Mutations in a minibinder against a death-on-curing family toxin

The target was a type II toxin-antitoxin system death-on-curing family toxin from an unclassified Coraliomargarita, possibly a single domain of it: MDEPLFLRVEDVEKLHTMSLQRFGGSEGLRDRNAFESAVHHPKNIFCYDQGDLFDMAAAYCVHIAQAQAFLDGNKRTGAASAIVFLDANGYPITGDSMRIHEALIAVATGEMDRAGVAALLRELTA

The starting binder had 74 residues: MKSEEEKEIEEILKRADSYSNKGSVLLVLLAFKIRYEAKGKYSKEFLKEFLEKLSERLGFSEDEYEEFIKILFS

Structure prediction before any mutation:
């Protein structure tokens, strides 16, 4: 497949700022290296893992949420990043995006893995 | 005949009518910015014009519009 259009770190920072303005929470980035690593993870999937766009989008969701590099808004920022990535690459979300938040809670409890998030994202863009 | 850009803008505006959440506008704008940067056609003026059209379609207050501008171009 051709190389996807990836989000830059500053794009994800803008999504985090919006998340705090809309939903509240404390500003703060406690671990910039963890944040940048999470944002770059989807490109590693493209380069090394033969994953598709939905695997890469799921990586935005899961790795940003789990890195917990921000004080607040990590899950919302992860979900927003996945949505923007898919839209930029021709797959805008048409389903209920609140299901992404529920999926990330299930990931945090060990009830779902990244492949499950990728399957959900595929369903939400159909 | 409309250009490919004009067709894409019209499709995005149609989807905006289904967005009840004004926060979703930033997601659409960032996706649009990313695509146009890849085409070598991005400018801040172009993105501002698009945000103005979305703001009119969705009935943004002046405060809401300025908030998006600040986030988008910070």
């Amino acid at each position: 497949m051709d190389e996807p259009l990836f989000l830059r770190v500053e794009d994800v920072e803008k999504l985090h700022t919006m998340s705090l303005q809309r939903f509240g929470g404390s500003e703060g980035l406690r671990d910039r290296n963890a944040f940048e690593s999470a944002v770059h993870h989807p490109k590693n999937i493209f380069c090394y893992d033969q994953g598709d766009l939905f695997d890469m989008a799921a990586a935005y969701c899961v790795h940003i949420a789990q890195a917990q590099a921000f004080l607040d808004g990590n899950k919302r920022t992860g979900a927003a990043s996945a949505i923007v990535f898919l839209d930029a690459n021709g797959y805008p979300i048409t389903g209920d995006s609140m299901r992404i938040h529920e999926a990330l809670i299930a990931v945090a409890t060990g009830e779902m893995d990244r492949a499950g998030v990728a399957a959900l994202l595929r369903e939400l863009t159909a | 005949m409309k250009s490919e850009e004009e067709k894409e803008i019209e499709e995005i505006l149609k989807r905006a009518d289904s967005y009840s959440n004004k926060g979703s506008v930033l997601l659409v704008l960032l996706a649009f910015k990313i695509r146009y940067e890849a085409k070598g056609k991005y400018s801040k003026e172009f993105l501002k014009e698009f945000l103005e059209k979305l703001s009119e379609r969705l009935g943004f207050s002046e405060d809401e519009y300025e908030e998006f501008i600040k986030i988008l171009f910070s």

The site was mostly helical, with a hydrophobic surface formed by target Leu5, Leu7, Leu15, Met18, Ile83, Val84 and Ala88, and charges at Asp11, Lys14, Arg22 and Asp87. Binder helix 2 covered most of it, while helix 4 lay against target Lys14, Met18 and Gln21. All structures and binding outcomes here were predictions, with no experimental measurements behind them. Each mutant was made from and compared with the parent, meaning the best design up to that point.

After K22M+A31G+I71M, the predicted affinity for the target was far lower. In the parent, binder Ala31 had rested against target Asp87 and Ala88, and binder Ile71 against target Lys14, Met18 and Gln21. Glycine may have destabilized helix 2, but the mutant could not be placed reliably, so the cause remained open.

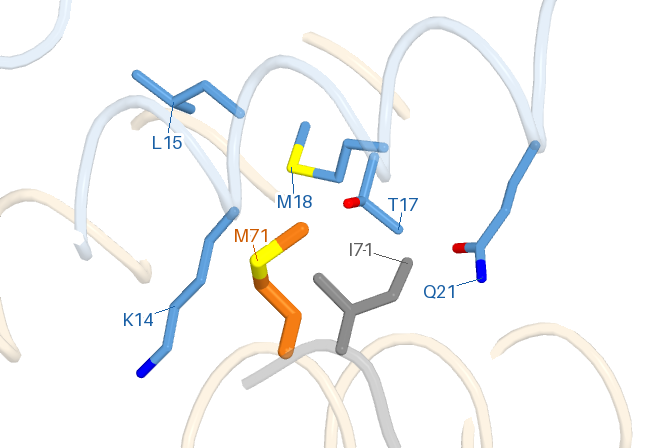
I71M near target Lys14, Met18 and Gln21, with the old side chain in gray, the new one in orange and target residues in blue. Only one of the repeated predictions is pictured each time, with dashes for its possible hydrogen bonds; the text follows the consensus of the predictions, so the two can differ.

L27P+K33Q+R35K within the binding region was predicted to disfavor binding strongly. No dependable complex emerged. Binder Leu27 had covered target Ile83 and Val84, while binder Lys33 and Arg35 had formed salt bridges to target Asp11 and Asp87, respectively. Proline, which lacks a backbone amide hydrogen, could have distorted the helix carrying all three.

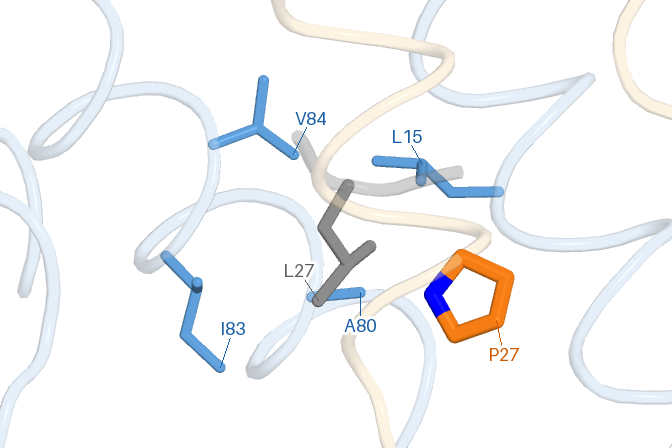
L27P overlaid on the parent's pose, near target Ala80, Ile83 and Val84.

Seemingly, the A31Y+E67Q+I71E mutant's computed affinity, compared with the parent's, was far lower. Its position on the target was uncertain. Tyrosine may have been too large for the space binder Ala31 had occupied, and Glu71 put a charge where isoleucine had met target Met18.

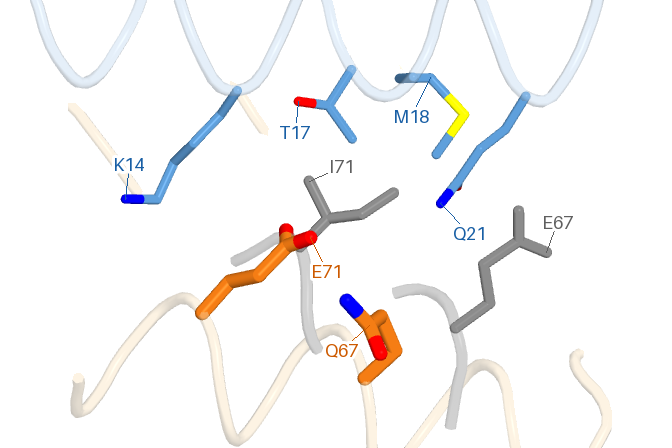
I71E and E67Q overlaid on the parent's pose, near target Lys14, Met18 and Gln21.

Grafting A31V+K33D+A38V onto the parent greatly loosened its predicted grip. With no trustworthy geometry, only the old contacts offered clues. Binder Asp33 would have faced the like charge of target Asp11, and the valines added branched bulk where alanines had fitted against target Asp87, Ala88 and Leu5.

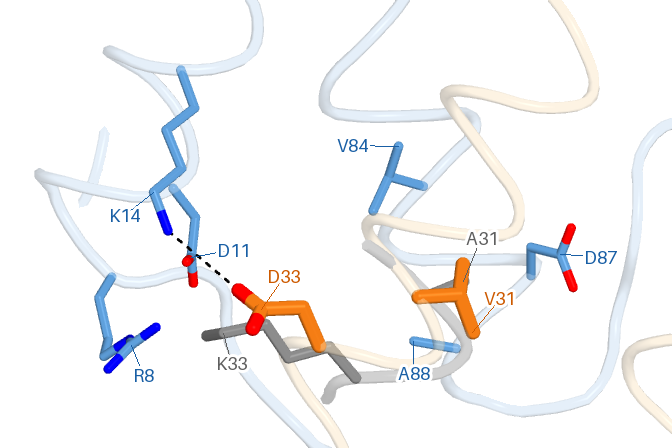
A31V and K33D with target Arg8, Asp11, Asp87 and Ala88.

The modelled grip of the R15E+E37M+I71F mutant loosened sharply. No binding mode could be assigned with confidence. Binder Arg15, on helix 1, had paired with target Asp87 and touched Pro92, so reversing its charge plausibly introduced repulsion, although the other mutations could also have contributed.

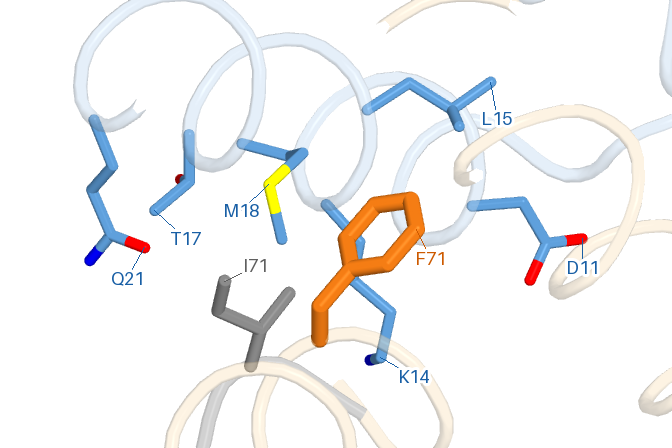
I71F overlaid on the parent's pose, near target Lys14, Thr17, Met18 and Gln21.

After L26A+A31V+I71Q, the expected affinity was much lower. The complex was again poorly defined. Binder Leu26 and Ile71 had both leaned on target Met18, and shortening one while making the other polar probably stripped hydrophobic cover from that methionine.

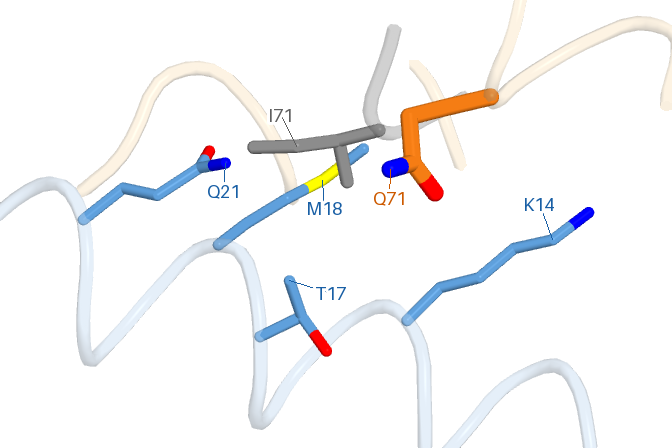
I71Q with target Lys14, Thr17, Met18 and Gln21.

L27V+I34V+L72I within the binding region disfavored binding in the prediction. Binder Val27 still reached target Ile83 and Val84, but binder Val34 lost target Leu5 while keeping Leu7 and Ala88. Binder Lys33 and Glu37 also came near like charges, target Lys14 and Asp11. Thinner packing and repulsion may both have mattered.

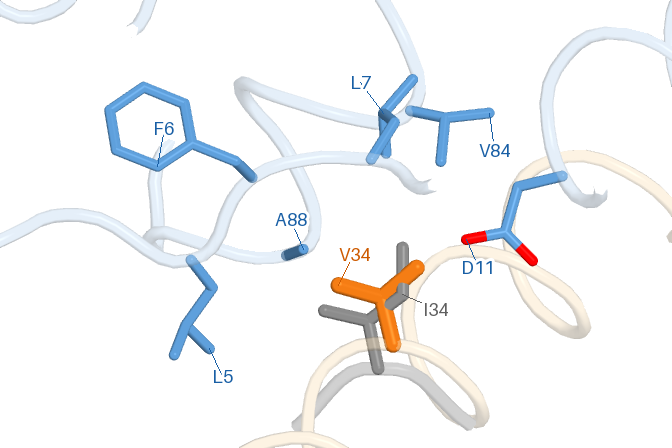
I34V with target Leu5, Leu7 and Ala88.

The K33R+R35H+L72R mutant's predicted affinity appeared far lower than the parent's. It could not be positioned with any certainty. Binder Arg35 had held target Asp87 through both a salt bridge and a hydrogen bond to its backbone. Histidine, shorter and mostly uncharged, seemed unlikely to reproduce that arrangement.

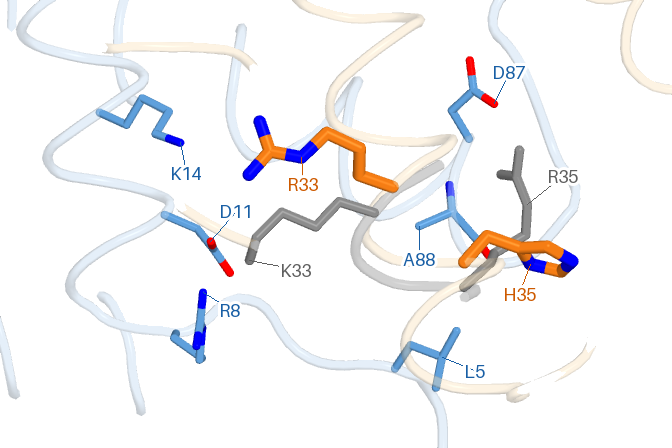
R35H and K33R with target Arg8, Asp11, Asp87 and Ala88.

Grafting N21D+L27R+V28I onto the parent improved its predicted grip. In a binder loop, Asp21 formed a salt bridge with target Arg22, which asparagine had only grazed. Binder Arg27 kept target Ile83 and Val84 and added Ala80, presumably using its long aliphatic stem, despite lying near the like charge of target Arg22. Binder Ile28 remained peripheral. Elsewhere, binder Lys22 gained target Met18, and binder Ile71 exchanged target Gln21 for Thr17. The new charge pair and broader packing were both plausible causes, and all three mutations were carried forward in the new parent.

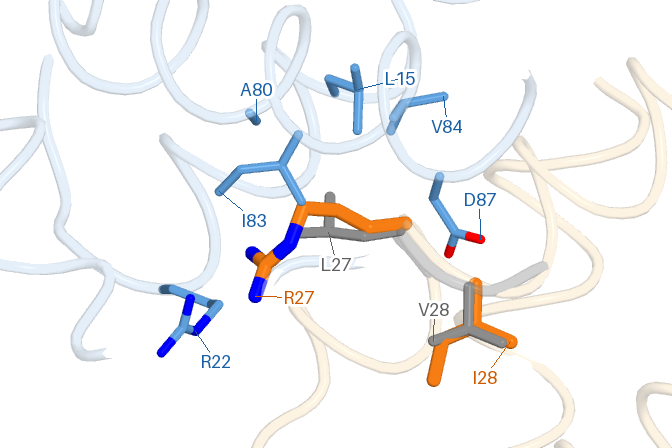
L27R and V28I with target Arg22, Ala80, Ile83, Val84 and Asp87.

The computed grip of the G23F+E67Q+I71T mutant loosened. Binder Phe23 spread across target Leu15, Met18, Ser19, Arg22, Phe23 and Ala80, but the salt bridge from binder Asp21 disappeared. Binder Gln67 lost target Gln21, and binder Thr71 lost target Thr17 while gaining a backbone hydrogen bond with Lys14. The added aromatic surface apparently did not repay the losses.

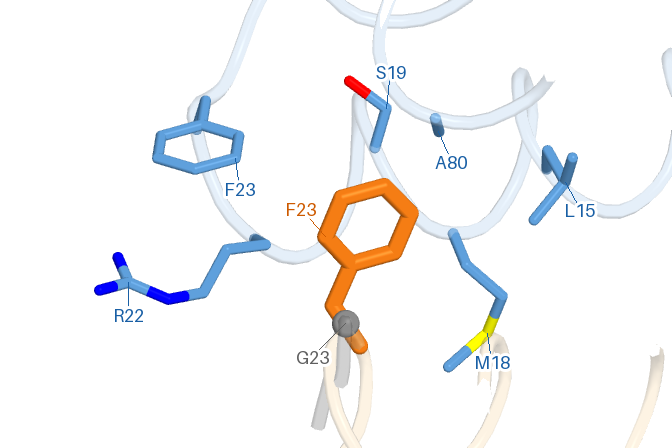
Binder G23F with target Leu15, Met18, Ser19, Arg22, Phe23 and Ala80.

After L26F+S55A+I71T, the predicted affinity was lower. Binder Phe26 added target Lys14 to Leu15 and Met18, and binder position 55 stayed out of contact. Binder Thr71 kept isoleucine's neighbors but offered them less hydrophobic surface, a possible cost. The salt bridge between binder Lys33 and target Asp11 was also lost.

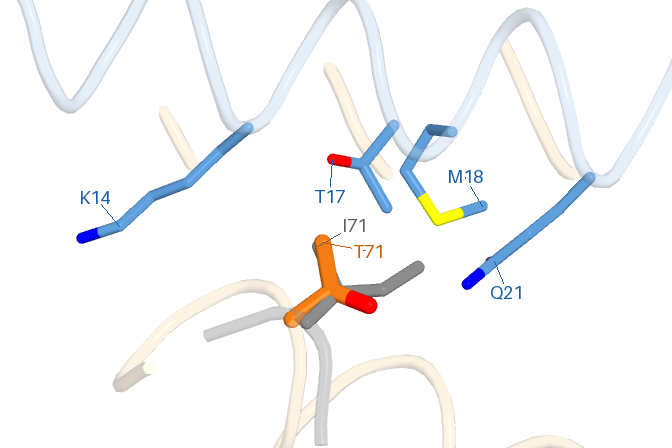
I71T with target Lys14, Thr17, Met18 and Gln21.

R27L+R35K+I71T within the binding region was computed to disfavor binding heavily. Binder Leu27 retained target Ala80, Ile83 and Val84. Binder Lys35, however, gave up both bonds to target Asp87 and lay against Leu5 instead, while binder Thr71 kept only target Met18. This suggested that positive charge alone could not replace arginine's reach and hydrogen bonding at position 35.

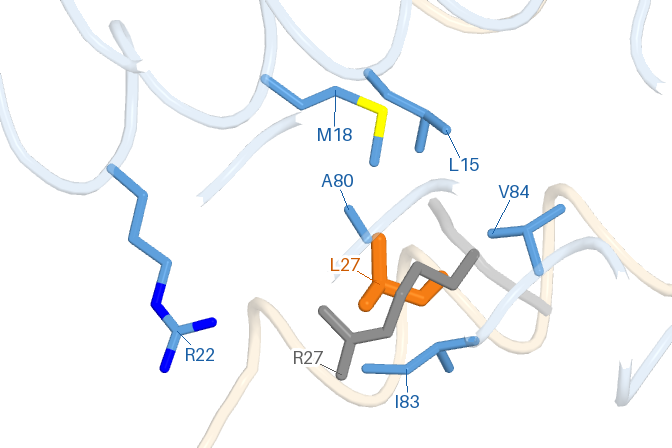
R27L with target Arg22, Ala80, Ile83 and Val84.

Compared with the parent's, the G23A+K33E+I71L mutant's modelled affinity seemed far lower. Binder Ala23 and Leu71 kept much the same contacts as their predecessors. The clearest difference was at binder Glu33, where a salt bridge to target Asp11 became an encounter between two acids, making repulsion a likely contributor.

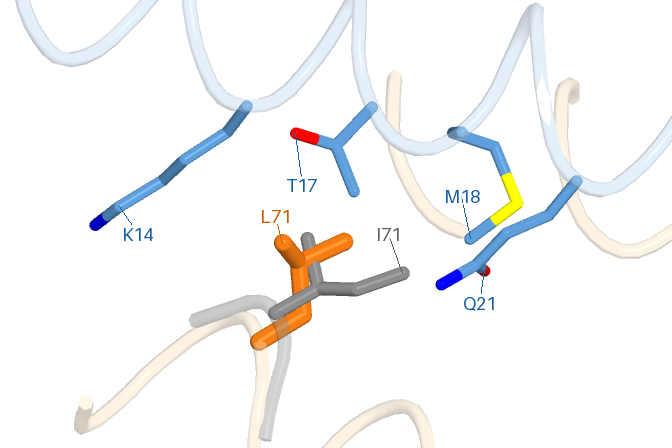
I71L with target Lys14, Thr17, Met18 and Gln21.

Grafting I28V+K33N+L72I onto the parent loosened its expected grip. Binder Asn33 lost the bridge to target Asp11 and only brushed Arg8. Binder Val28 stayed marginal, and binder Ile72 gained a backbone hydrogen bond with target Lys14. Removing the long, positive side chain near target Asp11 may have outweighed that gain.

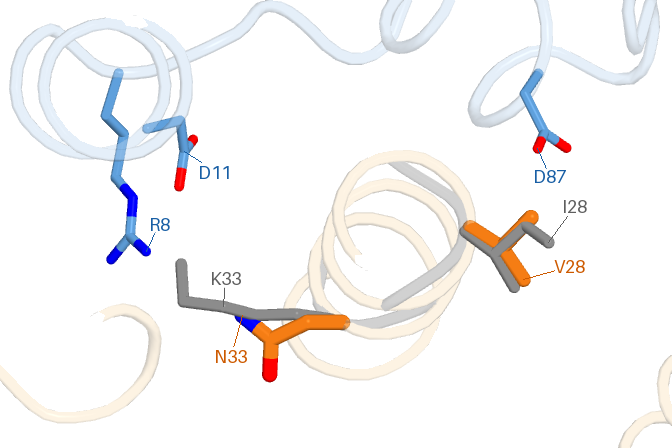
K33N and I28V with target Arg8, Asp11 and Asp87.

The predicted grip of the R27M+R35A+F68M mutant loosened greatly. Binder Met27 kept the hydrophobic contacts of arginine and added target Met18, which binder Met68 no longer reached. Binder Ala35 could make neither bond to target Asp87, again pointing to Arg35 as an anchor without isolating its effect.

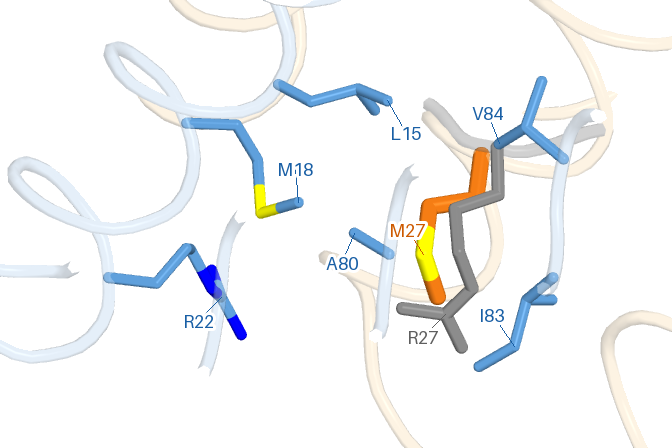
R27M with target Met18, Ala80, Ile83 and Val84.

After A38N+F68L+I71V, the computed affinity was lower. Binder Asn38 still met target Leu5, but binder Leu68 scarcely reached target Met18, and binder Val71 lost target Thr17. The smaller side chains probably left helix 4 less snug against the target.

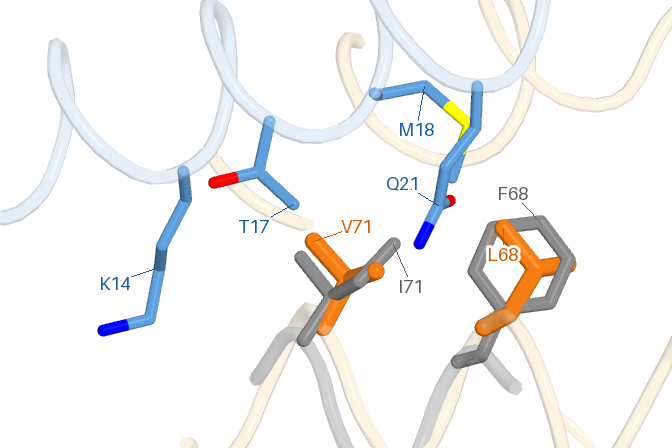
I71V and F68L with target Lys14, Thr17, Met18 and Gln21.

L26F+I28V+F60L in the binder was predicted to favor binding. Binder Phe26 extended over target Lys14 as well as Leu15 and Met18, while binder Leu30 traded target Lys14 for Asp11 and Val84. Binder Val28 only skimmed target Asp87, and binder Leu60 made no lasting contact. Binder Lys33 lost its salt bridge, and binder Ile34 lost target Leu7. Broader aromatic packing may have helped, but L26F and I28V had each appeared in a losing mutant, so the contacts did not fully explain the gain. All three mutations were kept.

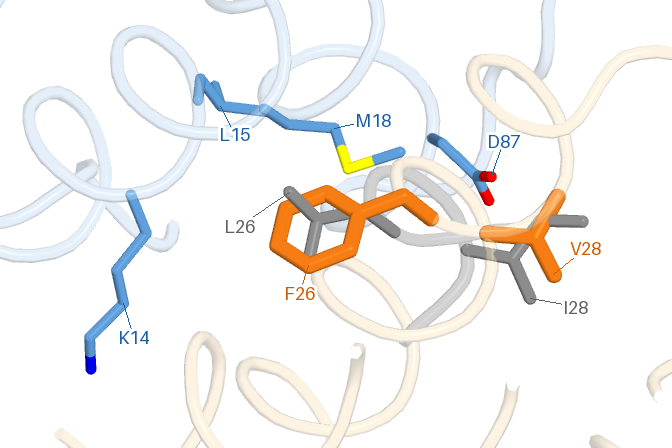
L26F and I28V with target Lys14, Leu15, Met18 and Asp87.

That mutant was the best design overall, with a confidently modelled interface and far better predicted binding than the start. Position 28 had returned to valine, leaving N21D+L26F+L27R+F60L as the net change.

The final sequence was: MKSEEEKEIEEILKRADSYSDKGSVFRVLLAFKIRYEAKGKYSKEFLKEFLEKLSERLGLSEDEYEEFIKILFS

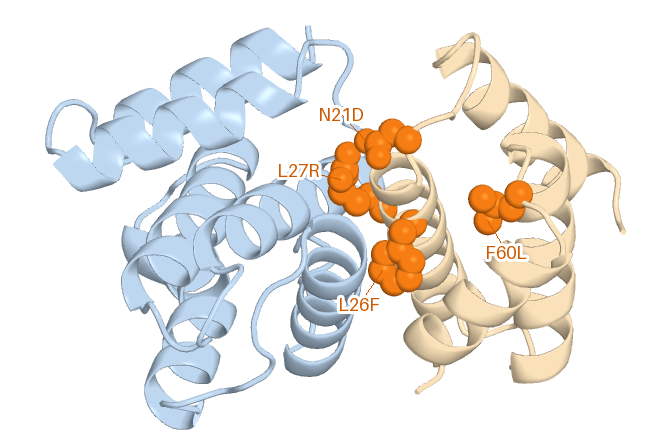
The final complex, with the target in pale blue, the binder in pale orange and side chains that differ from the start as orange spheres.

The predictions favored a binder whose helix 2 laid a largely hydrophobic face on the target, with charge pairs at the margins. Binder Phe26 and Leu30 covered the surface around target Leu15, binder Arg27 stretched over target Ala80, Ile83 and Val84, and binder Ile34 and Ala38 met target Leu5. A small alanine suited binder position 31, beside target Asp87 and Ala88. The preferred charge pairs were binder Asp21 with target Arg22 and binder Arg35 with target Asp87. Lysine remained preferred at binder position 33, although its salt bridge was absent from the final model. On helix 4, the favored residues were hydrophobic: Phe68 against target Met18, and Ile71 against target Lys14 and Thr17.

Because mutations always came in groups, each preference remained an inference. Within that limit, the predictions argued against proline at binder position 27, glycine or larger side chains in place of Ala31, acids at positions 15 and 33 facing the target's aspartates, and an aromatic ring at position 23. They also favored leaving binder Arg35 and Ile71 alone, since every mutant that replaced either, even conservatively, fared worse than its parent.